Client: The target is translation machinery-associated 16 from Hypocreales, possibly just one domain of it: MPSTLQKTRKHISKKRNGEAGVRDQRLEKLAAARSKREQPIVDRVNFFQQNLREQGTEPLEVPAIQALIHTYVHQYDEEYEAAKKTRRAGRPASTKEDLLKIKIAALEEEYSKGFLLPDITSAESVKQLDAWEGSWAYLTTIPWIKVTSAGNVRKSELPSKALN

The starting design is a 64-residue minibinder: QSSSSSSSEERVRRRLRIVIHLMRLIIRQMRRSGGDDPAVFEEALNILRALIKYAERIIEKYNQ

How does it sit?

Consultant: Every structure and binding outcome here is a prediction from a modelled interface, not a measurement. Two binder helices lie against a mostly helical surface. On the first, R11, R14 and R15 form salt bridges with target loop residue E58, while L22 rests on target A64, A67 and L68. On the second, V40, I47, L51 and Y54 follow the target from H74 to E61. In the connecting loop, D36 lies near a like charge, target E81.

Client: Do R14→V and L22→K improve or worsen binding?

Consultant: They worsen predicted binding greatly, leaving no reliable pose. Valine cannot keep the salt bridge to target E58, and lysine brings charge to the nonpolar patch around target L68. Either could be responsible.

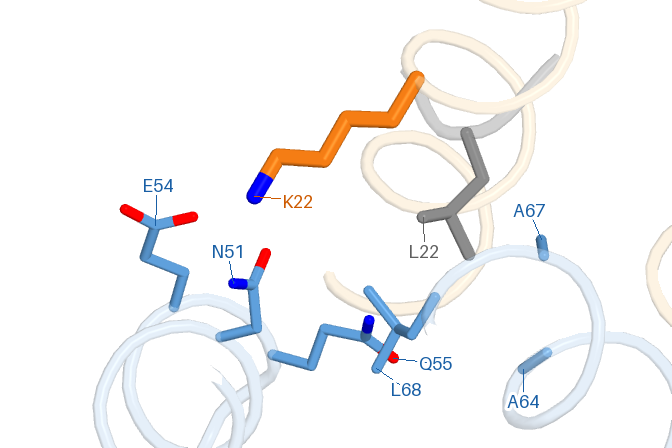
L22→K overlaid on the parent's pose, with the old side chain gray, the new orange, and target N51, E54, Q55, A64, A67 and L68 blue. Throughout, dashed lines are the polar contacts of just the one model drawn; a bond that most other predictions lack is treated as absent in the text.

Client: Tell me whether D36→A, Y54→L and I58→V affect binding.

Consultant: They seem to: predicted binding weakens sharply, and the variant's placement is uncertain. In the parent, D36 neighbours target E81, Y54 lies against target E61 and P63, and I58 has no lasting contact. The changes cannot be judged separately.

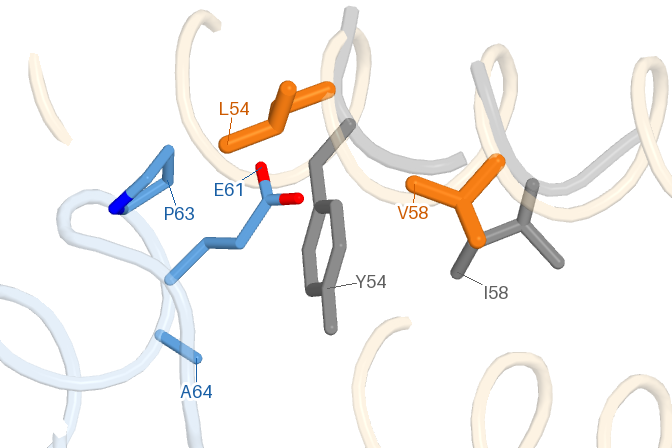
Y54→L and I58→V overlaid on the parent's pose, beside target E61, P63 and A64.

Client: What's the effect of V12→A?

Consultant: Positive, as predicted, so this becomes the parent sequence. Neither side chain at this first-helix position steadily touches the target. Elsewhere, binder Q29 gains a hydrogen bond to the backbone of target T71, but the contacts don't explain how.

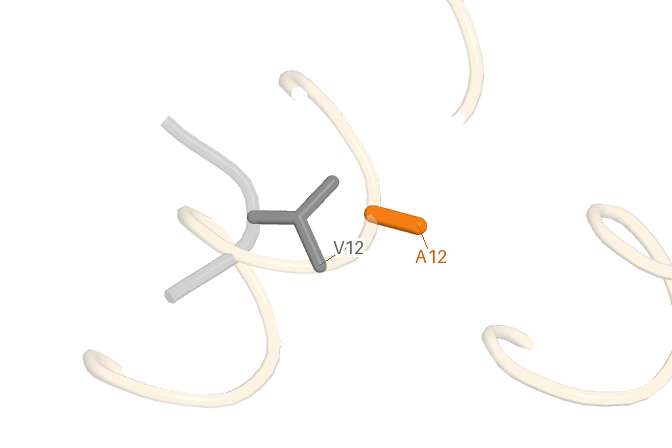
V12→A, with no target residue close enough to draw.

Client: Do H21→F, S33→F and D36→L reduce binding?

Consultant: Yes, predicted binding falls steeply. F21 only grazes target Q55, where histidine packed. In the loop, F33 gains packing against target D77 and E78, and L36 removes the like charge beside target E81. However, binder Q29 loses target H74, and R32 loses its packing against target E78, which may outweigh those gains.

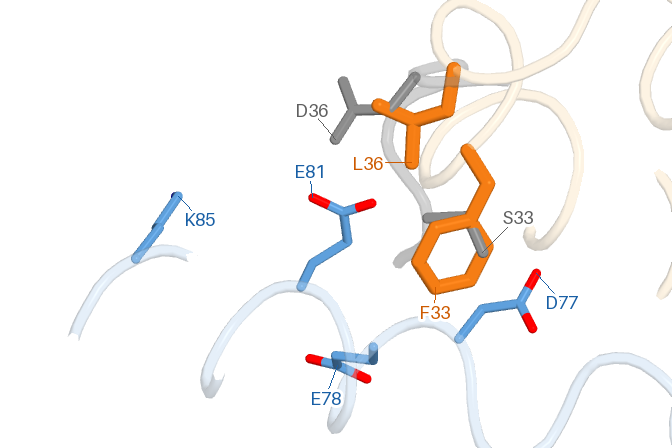
S33→F and D36→L beside target D77, E78, E81 and K85.

Client: Do I18→A, S33→F and Y54→L leave binding better or worse than the parent's?

Consultant: Better, by prediction, and all three join the parent sequence. On the first helix, A18 keeps contact with target Q55 and adds a backbone hydrogen bond to it, perhaps because a smaller side chain allows a closer approach. F33 covers target D77 and E78, while L54 keeps target E61 but loses P63. No single change can take the credit.

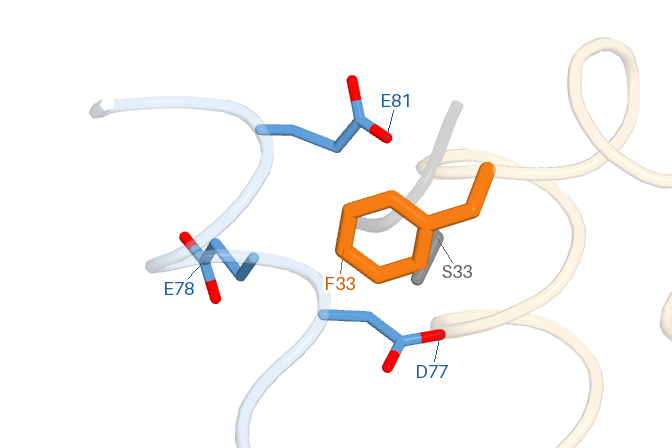
S33→F beside target D77, E78 and E81.

Client: Do L22→A and Q29→Y disrupt association with the target?

Consultant: No, predicted association is promoted, and both enter the parent sequence. A22 retains only target A64 from leucine's contacts. Further along that helix, Y29 trades target T71 for packing against H70, H74 and D77, with a hydrogen bond to D77. A ring tipped with a hydroxyl plausibly suits those histidines and the carboxylate. Binder H21 also gains a hydrogen bond to target N51. Either change, or both, may supply the benefit.

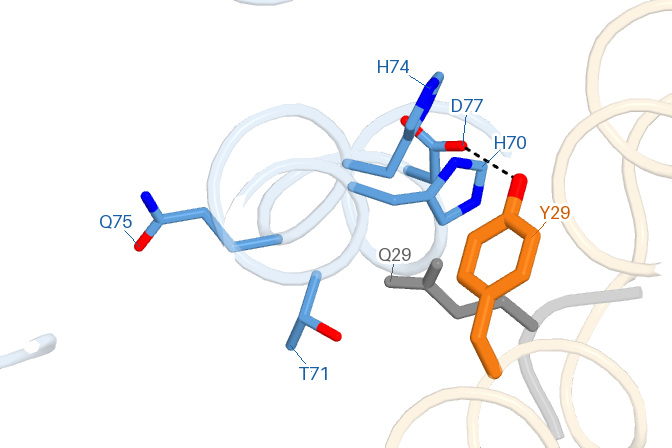
Q29→Y beside target H70, T71, H74, Q75 and D77.

Client: Can you tell me whether R15→K, H21→F and V40→A improve or worsen binding?

Consultant: Neither; the prediction looks neutral, so the parent stays. K15 loses the salt bridge arginine now makes with target E61, and F21 replaces the hydrogen bond to target N51 with packing. A40 trades packing against target H74 for a backbone hydrogen bond to H70, while binder Y29 loses its hydrogen bond to target D77.

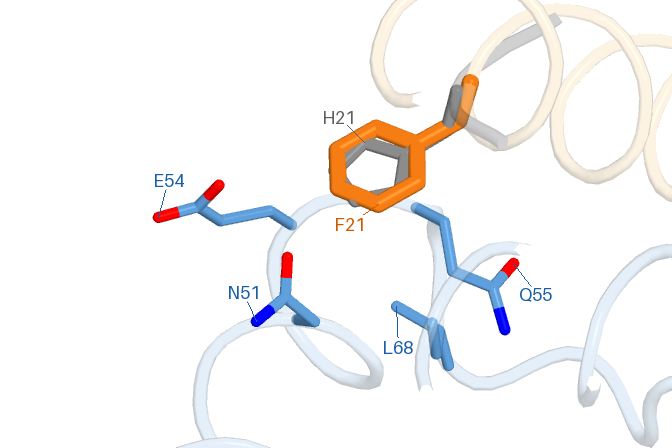
H21→F beside target N51, E54, Q55 and L68.

Client: Does R15→K alone affect binding?

Consultant: It doesn't appear to in the prediction. Lysine gives up the bridge to target E61 and only brushes E58, suggesting that this bridge contributes little.

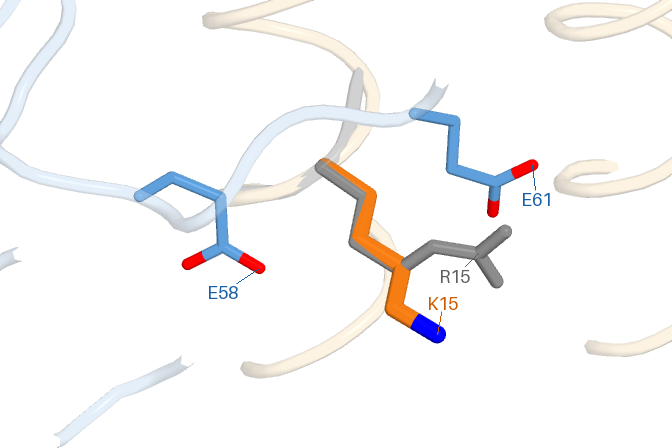
R15→K beside target E58 and E61.

Client: What's the effect of S5→P with D36→L?

Consultant: Neutral, as modelled. Binder position 5, near the start of the first helix, has no stable contact either way. L36 replaces the like-charge pairing with packing against target E81, so that repulsion is probably minor.

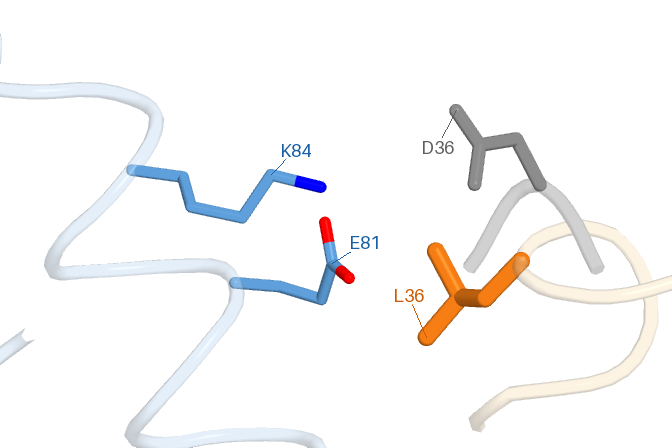
D36→L beside target E81 and K84.

Client: Do R11→E, R17→K and L51→M reduce binding?

Consultant: Yes, the predicted loss is large, with no dependable pose. In the parent, R11 bridges to target E58, R17 touches target Q55, and L51 rests on target P63 and A64. Putting glutamate opposite E58 is a likely cause, though it isn't isolated.

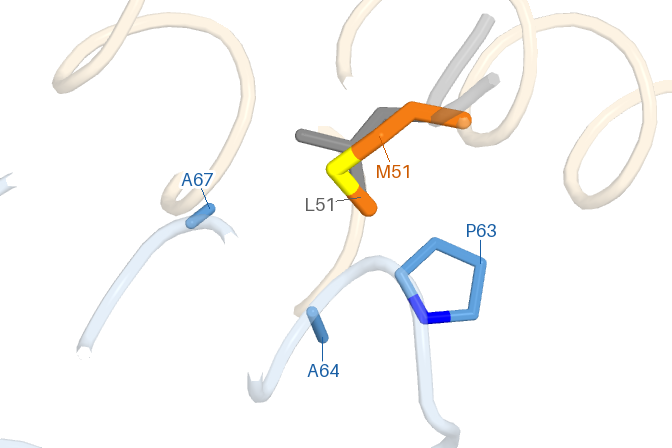
L51→M beside target P63, A64 and A67.

Client: Is binding better or worse with R15→K, H21→F and E60→R?

Consultant: Neither; predicted binding looks about equal. K15 leans on target E58 instead of bridging to E61, and F21 again packs without the hydrogen bond to target N51. Binder position 60 stays clear of the target, although nearby R57 gains a bridge to target E61.

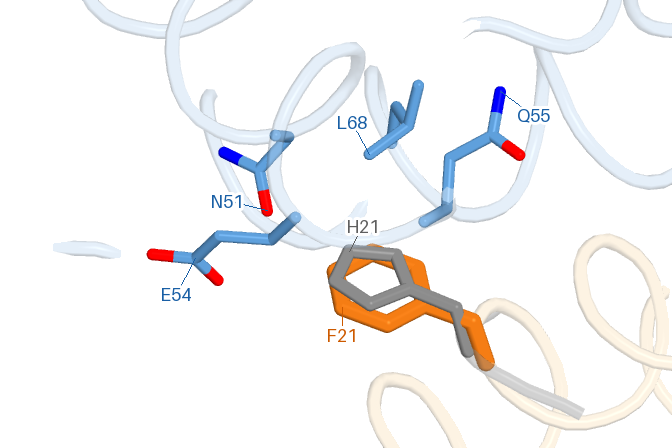
H21→F near target N51, E54, Q55 and L68.

Client: Does A39→R disrupt association?

Consultant: No, association is predicted to be unaffected. Neither residue at this second-helix position holds a target contact, so the added charge apparently finds no partner.

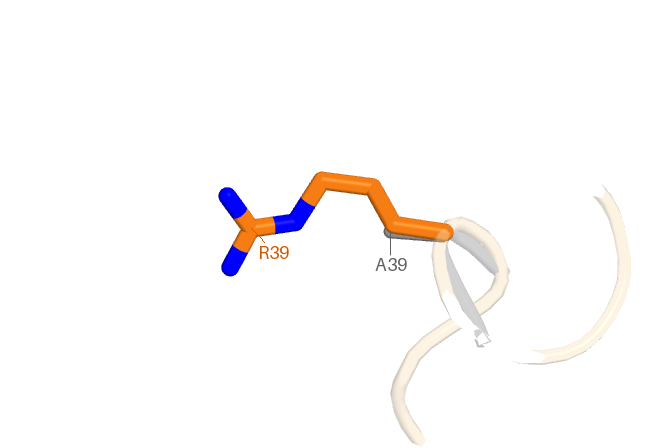
A39→R, with no target residue within drawing distance.

Client: Do R14→K, A18→K and L54→R improve or worsen binding?

Consultant: They worsen it greatly in the prediction, despite new salt bridges. K14 keeps the bridge to target E58, K18 adds another and reaches target P59 and L60, and R54 bridges to target E61. Meanwhile, binder H21 loses target E54, and binder E43 and A44 lose their packing against target H70. The longer side chains may shift the helices from their fit.

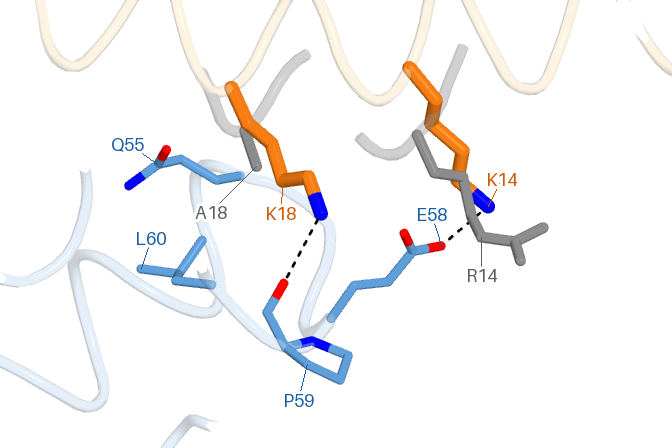
A18→K and R14→K beside target Q55, E58, P59 and L60.

Client: Tell me whether H21→F alone affects binding.

Consultant: It isn't predicted to. Phenylalanine lies against target N51, E54 and Q55 without histidine's hydrogen bond, and binder A18 loses target Q55. Ring packing seems sufficient here.

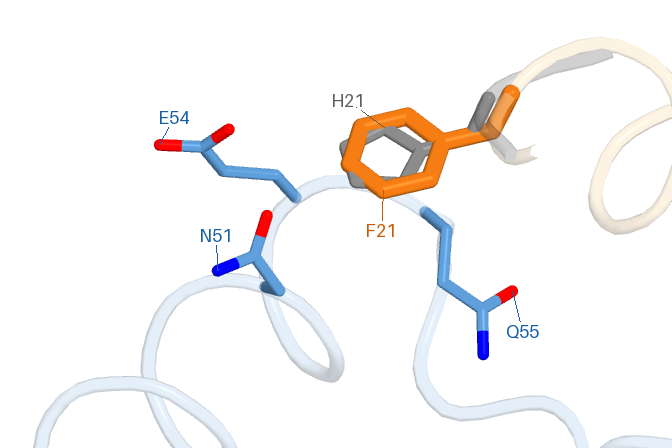
H21→F beside target N51, E54 and Q55.

Client: What's the effect of R15→K, I26→M and G35→S?

Consultant: Neutral, by prediction. K15 moves its salt bridge from target E61 to E58. M26, on the first helix, covers target A67 and H70 as isoleucine does, consistent with their similar nonpolar character. In the loop, S35 meets target D77, whereas glycine only skims E81.

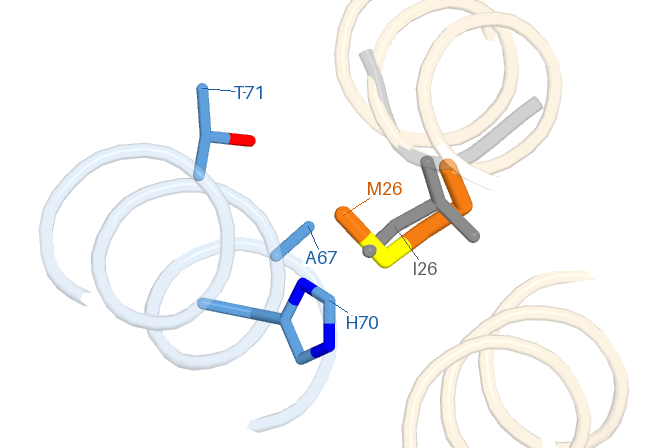
I26→M beside target A67, H70 and T71.

Client: Does V40→A alone reduce binding?

Consultant: No, predicted binding holds. Alanine still reaches target H74. Binder Y29 loses its hydrogen bond to target D77 while R32 regains packing against target E78, so that hydrogen bond may be dispensable.

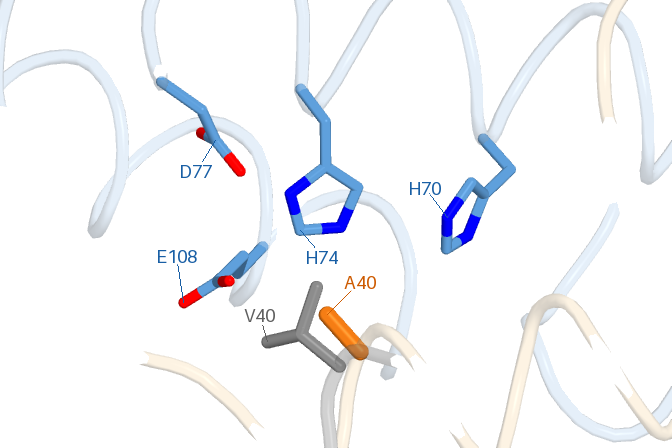
V40→A beside target H70, H74, D77 and E108.

Client: Do E43→L, A44→P and L54→P leave binding better or worse?

Consultant: Far worse in the prediction, with no trustworthy placement. The parent's E43 and A44 sit against target H70, and its L54 against target E61. Proline lacks the backbone hydrogen that helical bonding needs, so damage to the second helix is plausible, though losing E43 may also matter.

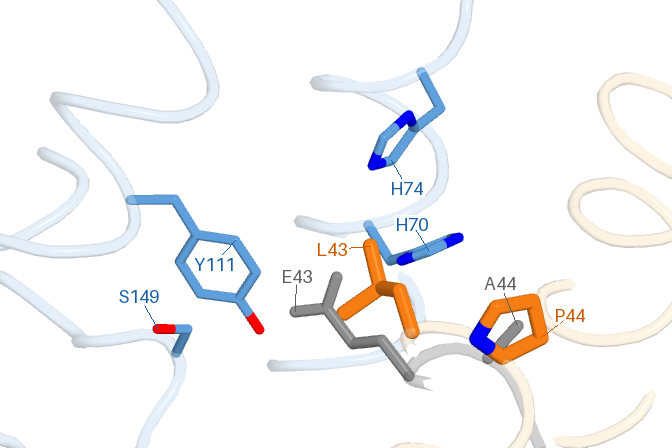
E43→L and A44→P overlaid on the parent's pose, beside target H70, H74, Y111 and S149.

Client: Do I47→R, L51→M and L54→F disrupt association?

Consultant: Yes, predicted association is severely disrupted, and no clear pose emerges. The parent's I47 fits against target Q66, A67 and H70, where a long, charged arginine may not be accommodated. The other changes alter side chains facing target E61, P63 and A64, and could share the blame.

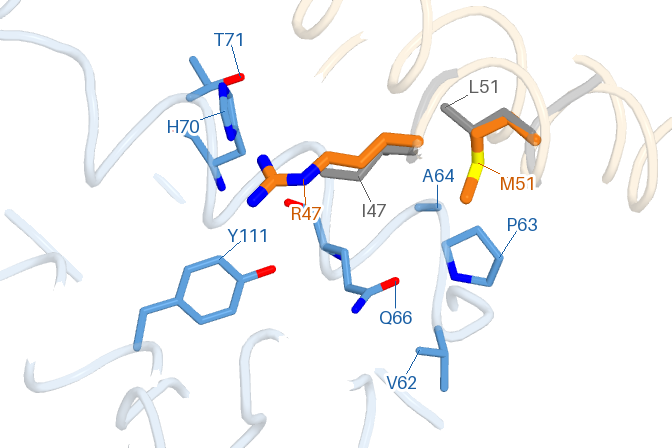
I47→R and L51→M overlaid on the parent's pose, beside target V62, P63, A64, Q66, H70, T71 and Y111.

Client: Which design comes out best?

Consultant: The one carrying V12→A, I18→A, L22→A, Q29→Y, S33→F and Y54→L. It has a confidently modelled interface and is predicted to bind far better than the start: QSSSSSSSEERARRRLRAVIHAMRLIIRYMRRFGGDDPAVFEEALNILRALIKLAERIIEKYNQ

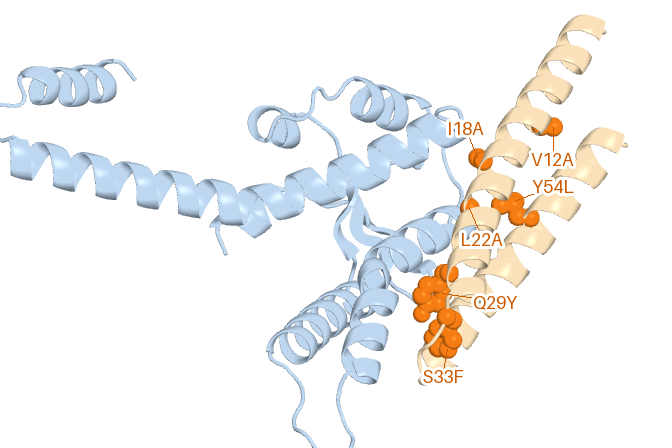
The final complex, with the target pale blue, the binder pale orange, and side chains that differ from the start as orange spheres.

Client: So what does this target want from a binder?

Consultant: On the binder's first helix, the predictions favor positive charges at 11 and 14 facing target E58, small residues at 18 and 22, and tyrosine at 29 against target H70, H74 and D77. They also favor nonpolar side chains at binder 26, 47 and 51, along the target's P63 to H70 stretch. Most of this is inferred from grouped changes, although alanine at binder 12 helps by itself. Binder positions 15, 21, 39 and 40 tolerate some variation.

The predictions argue against an acidic residue at binder 11, long charged side chains at 18, 22 or 47, and prolines within the second helix, though none is tested alone. Extra salt bridges do not guarantee better predicted binding, and preserving the close fit of both helices seems to matter more.